# Substitutions in a minibinder against a rhodanese domain-containing protein

The target is a bacterial rhodanese domain-containing protein.

Target sequence: MEHISADELHNRVANLSSEDLILDVRSPSEFNEGHIEGAQNTPHEEVTSEVDGLKTYKTVYVHCKMGGRAKMAAEALEGAGLENIVCVSDGGMQRWTDMGWPMVK

Starting binder sequence: SRKEEKLREIREPHKKRFKALVGEEYLEYFEEVYKAISAYYFSDDSEKGKEIYEEVLEKQIEKIAKKVSSKEVRDFSNIMQRAFVMAKLAKESQ

Predicted complex (target, then binder):
């Protein structure tokens, strides 16, 4: 599976289409404090319950706070048969916050 | 118009996703929420348009929840929220 940084995700978000999904695998409370607009929240422990829906996208970008949970979630999804994963494994919402990039609540 | 074409480009992938995950027999719920998304897209008052969309979505969720599983309600909600964000981003880029 492809691995990218938070900075690379930021470079891509303006050009994502209806065929793409940003999957935020942090806790609901972390998500509610601030997240990338349009992201779906599914905690990393629960991601395999969403595989059927995730398969309907061309590309699923999996991210978390710093990359660790995103790697775990991406591996679980790949093991469950999802093939269209881009793992944000270097940084995440911590980098997003540090850089002052746009977020919504 | 260019705006109408953009709304169609957003609608079709999400409509296809809805049919696959929730079911074509429930398409009236998708269409009702998408009317609100379209109204938001053409609105001069984006804040008010967003509030109306949120109210319509909540109402359609309540209705469809009586007919489908909790997973299918979640799929419906995720699909419509994604479609709304695509319309919002397109509106802001005008």
């Amino acid at each position: 599976m492809e691995h990218i940084s938070a900075d690379e995700l930021h470079n891509r978000v303006a050009n994502l289409s209806s065929e793409d999904l940003i999957l935020d695998v942090r806790s609901p409370s972390e998500f509610n404090e601030g997240h990338i607009e349009g992201a779906q929240n599914t905690p990393h422990e629960e991601v395999t319950s969403e595989v059927d829906g995730l398969k309907t996208y061309k590309t699923v970008y999996v991210h978390c706070k710093m990359g660790g949970r995103a790697k775990m979630a991406a591996e679980a999804l790949e093991g469950a048969g999802l093939e269209n994963i881009v793992c944000v494994s270097d940084g995440g919402m911590q980098r997003w916050t540090d850089m002052g990039w746009p977020m919504v609540k | 118009s260019r705006k109408e074409e953009k709304l169609r480009e957003i609608r079709e992938p999400h409509k296809k996703r809805f049919k696959a995950l929730v079911g074509e027999e429930y398409l009236e719920y998708f269409e009702e929420v998408y009317k609100a998304i379209s109204a938001y897209y053409f609105s001069d008052d984006s804040e008010k348009g967003k509030e109306i969309y949120e109210e319509v979505l909540e109402k359609q969720i309540e209705k469809i929840a009586k007919k489908v599983s909790s997973k299918e309600v979640r799929d419906f909600s995720n699909i419509m929220q994604r479609a709304f964000v695509m319309a919002k981003l397109a509106k802001e880029s005008q």

All structures and binding effects below are computed predictions, not laboratory measurements.

## Helix 1 and helix 4

Problem: What does Leu21Met + Val85Asn, in helices 1 and 4, do to the starting binder?

Solution: The mutant is expected to be a much weaker binder, and it has no reliable docked position. Leu21 originally rests against target Asp52, Gly53 and Thr56, and Val85 against target Glu37 and Gly38. Glycines leave backbone exposed for nonpolar groups to cover, a job that flexible methionine or polar asparagine may do less well. The starting design remains the current lead.

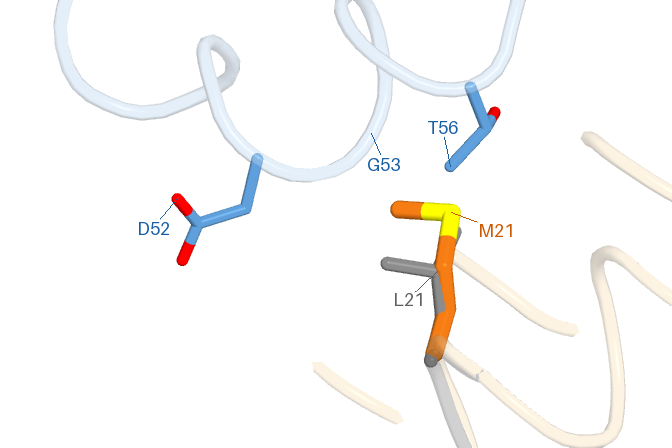
Leu21Met overlaid on the earlier pose near target Asp52, Gly53 and Thr56, with the old side chain gray, the new one orange and target residues blue. Dashes in these pictures mark polar contacts in a single prediction; the text counts only contacts that most of the models share.

Problem: How does the binder respond to Arg17Ser + Leu21Val, both in helix 1?

Solution: The pair is predicted to be severely damaging. Arg17 hydrogen-bonds to the backbone of target Ser18 and Thr56, makes another bond to Thr56, and lies against Thr56 and Tyr57. Serine is probably too short to span these partners, while valine reaches less far than leucine. No dependable complex emerges.

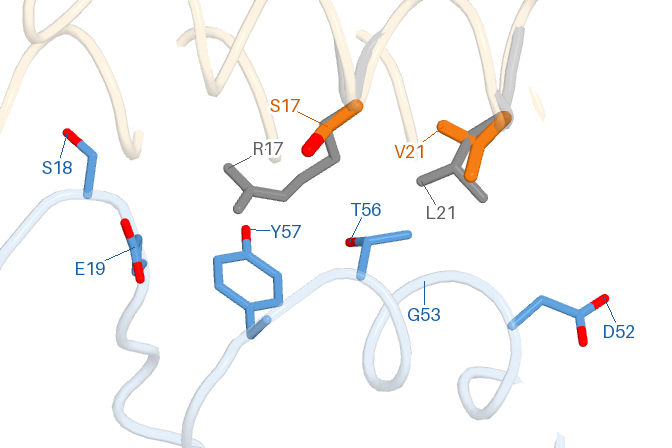
Arg17Ser + Leu21Val overlaid on the earlier pose near target Ser18, Gly53, Thr56 and Tyr57.

Problem: What follows from Arg17Ile + Arg82Glu, which replaces an arginine in each helix?

Solution: These substitutions are expected to hurt greatly, leaving the binder's placement uncertain. Arg82 donates hydrogen bonds to the backbone of target Ser17 and Asp20. Neither glutamate nor isoleucine has a side-chain donor, so either could be responsible.

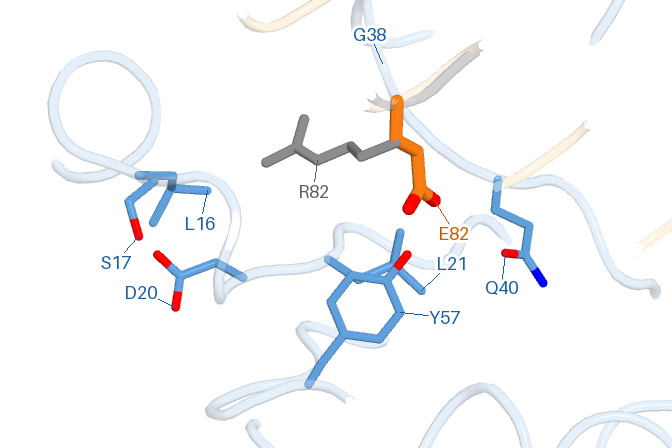
Arg82Glu overlaid on the earlier pose near target Ser17 and Asp20.

Problem: How does Arg17Gln + Asn78His fare, with polar residues at both binder positions?

Solution: A far weaker binder is expected, with no settled pose. Glutamine can donate hydrogen bonds but lacks arginine's reach and broad, flat tip. In helix 4, Asn78 sits against target Gln40, where a histidine ring might be awkward. The two effects cannot be separated.

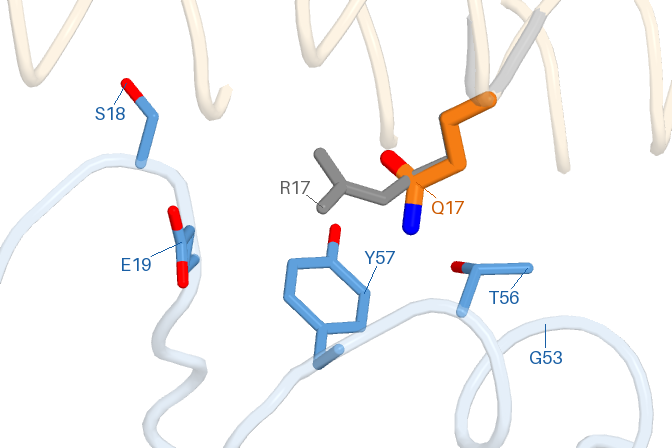
Arg17Gln overlaid on the earlier pose near target Ser18, Thr56 and Tyr57.

## Helix 4 and a binder loop

Problem: What happens with Lys71Phe alone, in helix 4?

Solution: It is predicted to be highly damaging, and the docking becomes unreliable. Lys71 only grazes target Ser49 and Asp52, so lost contacts hardly explain so large an effect. An aromatic ring may simply be ill suited to this polar, acidic edge.

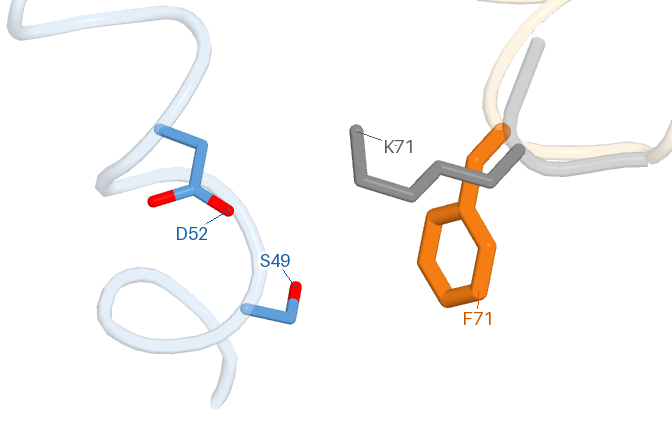
Lys71Phe beside target Ser49 and Asp52.

Problem: Farther along helix 4, what is the effect of Val85Asn + Leu89Arg?

Solution: This mutant is expected to bind much more weakly. Leu89 just brushes target Glu37, which an arginine could in principle pair with, but no credible pose supports that. Losing Val85's nonpolar cover over target Glu37 and Gly38 is a possible cause, shared with the first mutant.

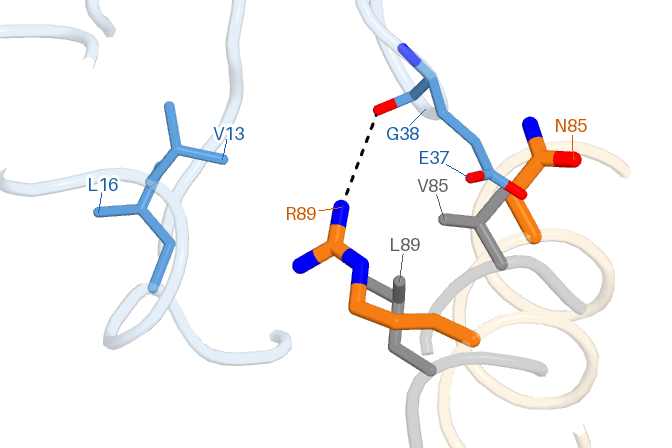
Val85Asn + Leu89Arg beside target Glu37 and Gly38.

Problem: What comes of Tyr26His + Arg82Lys, in a binder loop and helix 4?

Solution: The combination is predicted to be highly advantageous and becomes the current lead. Neither tyrosine nor histidine at position 26 touches the target consistently. Lys82 keeps the hydrogen bond to the backbone of target Asp20, though the one to Ser17 is absent here. The contacts do not explain the gain, and neither substitution can claim it alone.

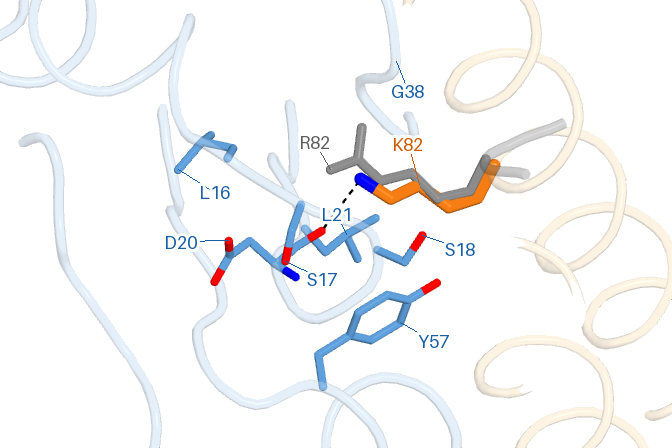
Arg82Lys beside target Ser17, Ser18 and Asp20.

## Around target Ser18, Glu37 and Glu50

Problem: How does Pro13Arg + Arg17Tyr, in helix 1, compare with the current lead?

Solution: It is expected to hurt badly, and the binder finds no clear docking site. Pro13 rests on target Ser18, where arginine brings far more bulk. Tyrosine at 17 offers a flat surface, but its single hydroxyl is unlikely to reproduce arginine's hydrogen-bond network.

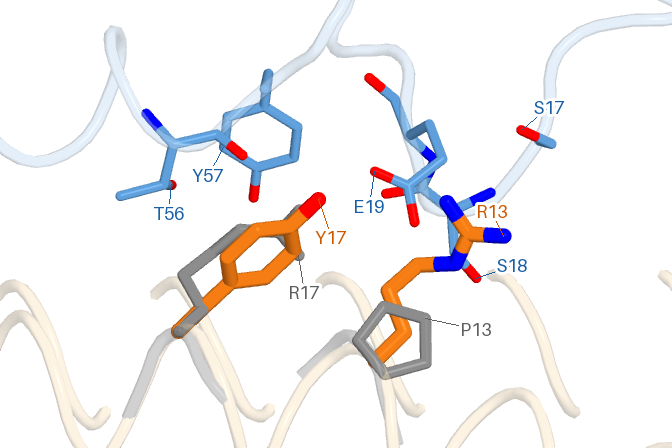
Pro13Arg + Arg17Tyr overlaid on the earlier pose near target Ser18, Thr56 and Tyr57.

Problem: What does Lys88His do toward the end of helix 4?

Solution: A weaker binder is expected. Lys88 lies against target Glu37 and forms a salt bridge with it, whereas His88 makes only glancing contact. Histidine is shorter and mostly uncharged at neutral pH, so the lost ion pair is the likely reason.

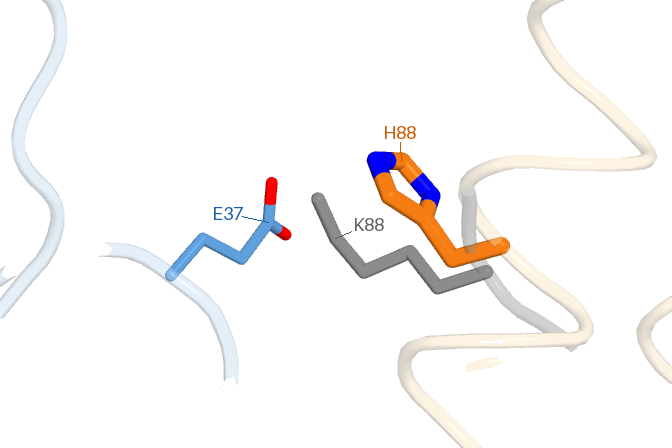
Lys88His beside target Glu37.

Problem: What if the binder exchanges one basic residue for another, as in Arg17Lys + Lys71Arg?

Solution: The exchange is predicted to be very damaging, with no trustworthy pose. Both charges survive, but lysine's single amino group may be unable to bridge target Ser18 and Thr56 as arginine does. The larger side chain at 71 could also contribute.

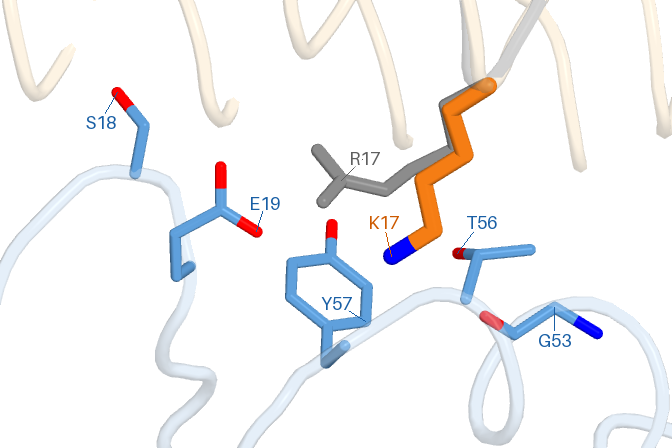
Arg17Lys overlaid on the earlier pose near target Ser18, Thr56 and Tyr57.

Problem: Where does Leu21Ile + Arg74Val, spanning both helices, leave the binder?

Solution: It is expected to be a far weaker binder, and its orientation is unresolved. Valine cannot make Arg74's salt bridge with target Glu50. Isoleucine branches closer to the backbone than leucine and may fit differently over target Gly53. Both new residues also favor helices less than those they replace.

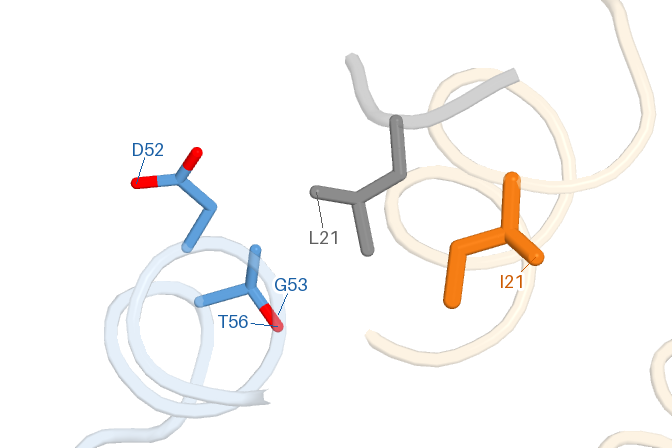
Leu21Ile beside target Asp52, Gly53 and Thr56.

Problem: What is the result of Pro13Val alone, in helix 1?

Solution: This substitution is expected to help, and it joins the current lead. Valine rests on target Ser18 just as proline does, so no new partner accounts for the gain. It may steady the helix by restoring the backbone hydrogen-bond donor that proline lacks, while staying compact.

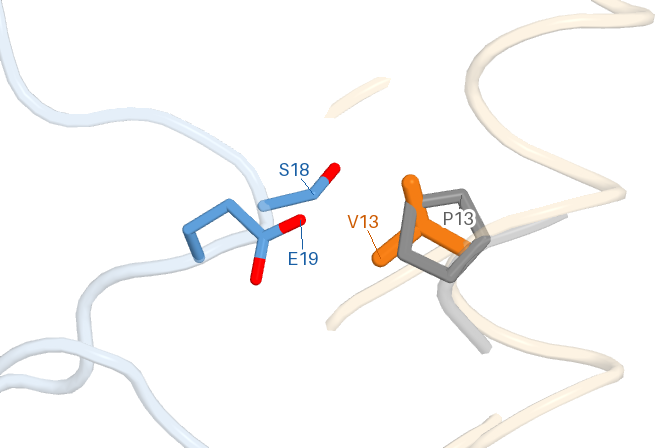
Pro13Val beside target Ser18 and Glu19.

## Facing the target's helix and loops

Problem: How does Asp75Lys + Val85Asn play out in helix 4?

Solution: The pair is predicted to be strongly damaging and yields no convincing complex. Asp75 lies near target Glu50, so lysine might relieve a repulsion, but any such benefit is hidden. All three mutants carrying Val85Asn fare poorly, which casts suspicion on it without isolating it.

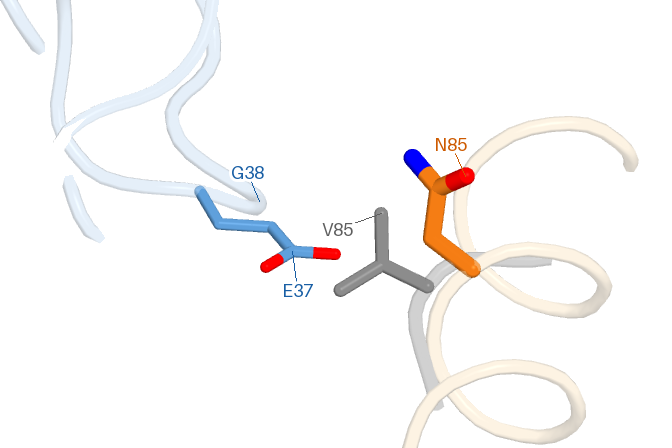
Val85Asn beside target Glu37 and Gly38.

Problem: What happens when Leu21Arg + Met86His replaces two nonpolar binder residues?

Solution: Much weaker binding is expected, and the pose is lost. Leu21 covers the target helix around Gly53, and Met86, in helix 4, leans on target Ser17 and Ser18. Arginine and histidine may fit these surfaces poorly and cost more to strip of water.

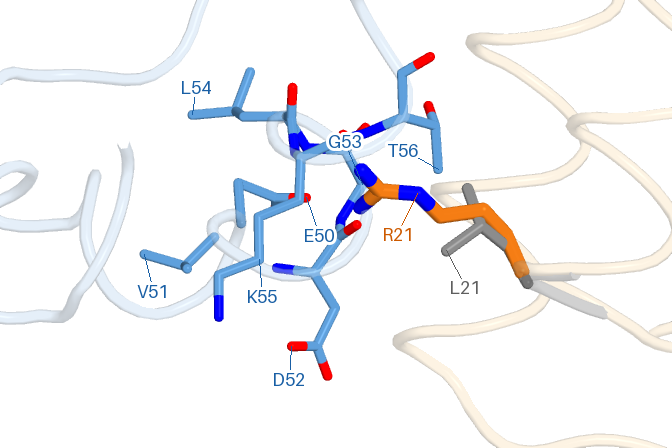
Leu21Arg overlaid on the earlier pose near target Asp52, Gly53 and Thr56.

Problem: What does Lys71Gln + Gln81Lys, both in helix 4, bring?

Solution: The mutant is expected to be a stronger binder and takes over as the current lead. By now Lys71 only skims target Ser49, Glu50 and Gly53, whereas Gln71 hydrogen-bonds to Glu50. Position 81 makes no lasting target contact before or after. The new bond is a plausible reason, although Lys81 may contribute indirectly.

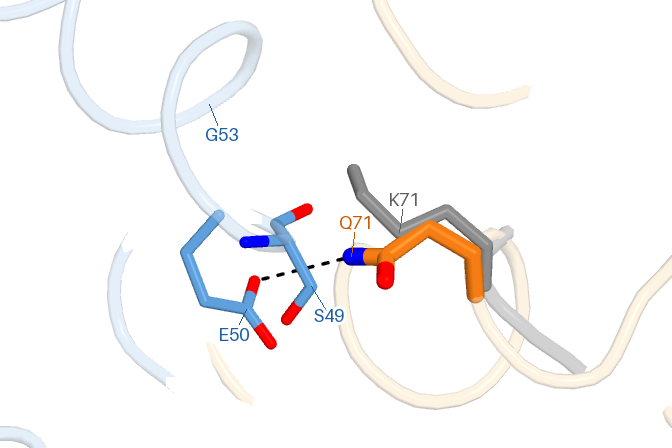
Lys71Gln beside target Ser49, Glu50 and Gly53.

Problem: How does the binder take Lys82Ile, midway along helix 4?

Solution: This substitution is expected to hurt considerably. In the current lead, Lys82 hydrogen-bonds to the backbone of target Ser17 and Asp20 and rests on Ser18. Isoleucine instead touches the target's Leu21. Binder His14 also loses contact with target Ser18, and binder Met86 with target Ser17, suggesting that a long donor at 82 holds this region together.

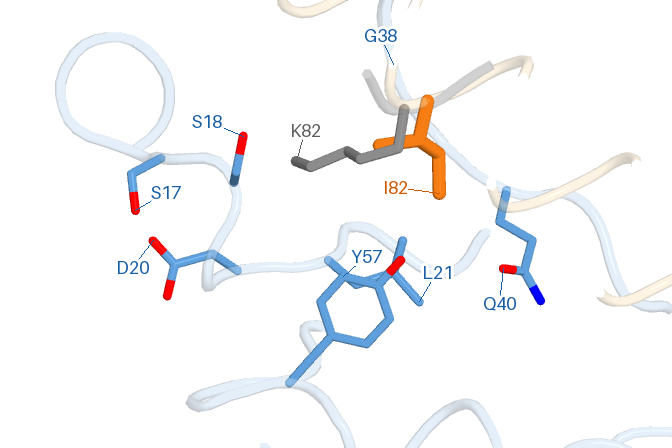
Lys82Ile beside target Ser17, Ser18, Asp20 and Leu21.

Problem: What is the outcome of Leu21Tyr + Lys88Val, one in each helix?

Solution: The prediction is a severely damaging change, with no well-defined docking. Tyrosine may be too large for leucine's place against target Asp52, Gly53 and Thr56. Valine cannot form the salt bridge to target Glu37, whose value Lys88His already suggests.

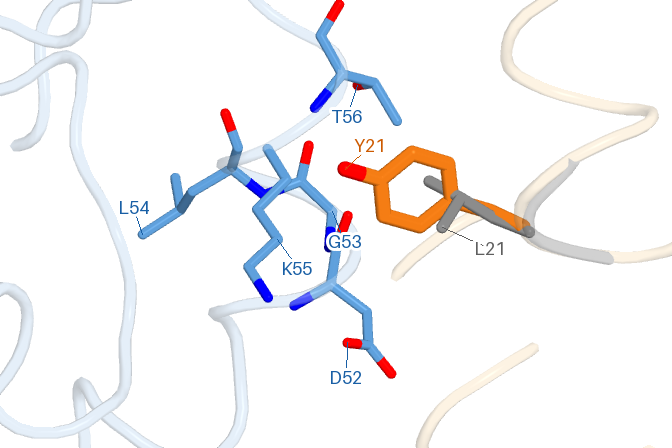
Leu21Tyr overlaid on the earlier pose near target Asp52, Gly53 and Thr56.

Problem: How does Arg17Leu + Asn78Asp compare with the current lead?

Solution: It is expected to be a much weaker binder, without a secure pose. Leucine might still touch target Thr56 and Tyr57, but its side chain cannot form hydrogen bonds. Aspartate keeps asparagine's shape beside target Gln40 while adding negative charge opposite an acidic surface. Either change could matter.

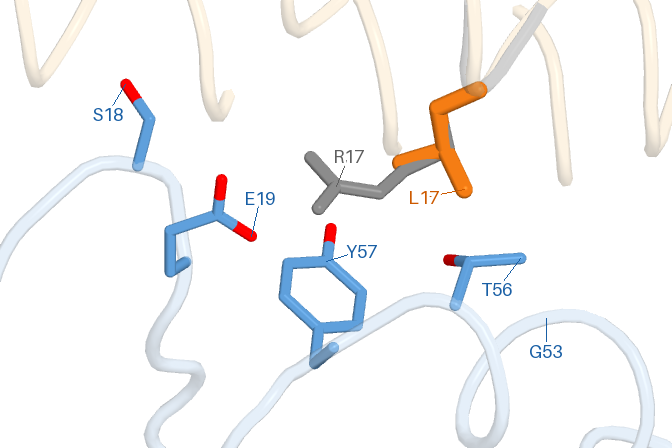
Arg17Leu overlaid on the earlier pose near target Ser18, Thr56 and Tyr57.

## The whole interface

The best design carries Pro13Val + Tyr26His + Lys71Gln + Gln81Lys + Arg82Lys. It is expected to be a much stronger binder than the starting design, and its interface is modelled with confidence.

Final binder sequence: SRKEEKLREIREVHKKRFKALVGEEHLEYFEEVYKAISAYYFSDDSEKGKEIYEEVLEKQIEKIAKKVSSQEVRDFSNIMKKAFVMAKLAKESQ

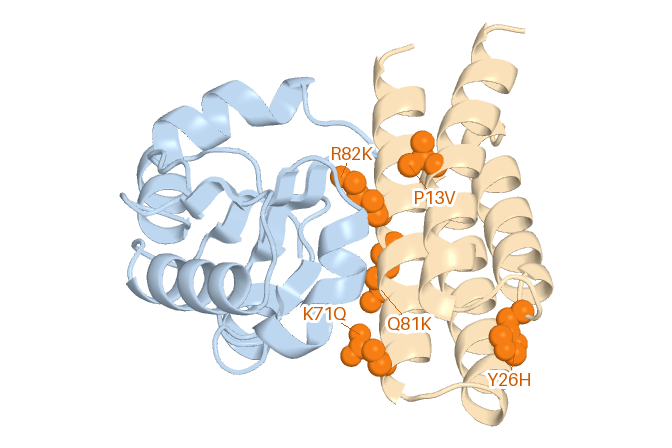
The final complex, with the target pale blue, the binder pale orange and side chains that differ from the start as orange spheres.

In binder helix 1, the predictions favor compact Val13 against target Ser18, with His14 alongside. They also favor Arg17 linking target Ser18 to Thr56, and Leu21 covering the target helix at Gly53. Every replacement at 17 or 21 fares poorly, though always alongside another substitution.

In helix 4, they favor a long hydrogen-bond donor at 82 for the backbone of target Ser17 and Asp20, and positive Lys88 for target Glu37. Polar Gln71 and positive Arg74 suit target Glu50. On less direct evidence, they favor keeping Asn78 against target Gln40, nonpolar Val85 over target Gly38, and Met86 by the target's Ser17 and Ser18. Binder Asp75 and Glu92 remain near like charges on target Glu50 and Glu37, and whether relieving these would help is unresolved.

The clearest things to avoid, each predicted to hurt on its own, are phenylalanine at 71, isoleucine at 82 and histidine at 88. Overall, the predictions favor long donors for the target's exposed backbone, modest nonpolar side chains over its glycines, and positive or polar partners for its glutamates.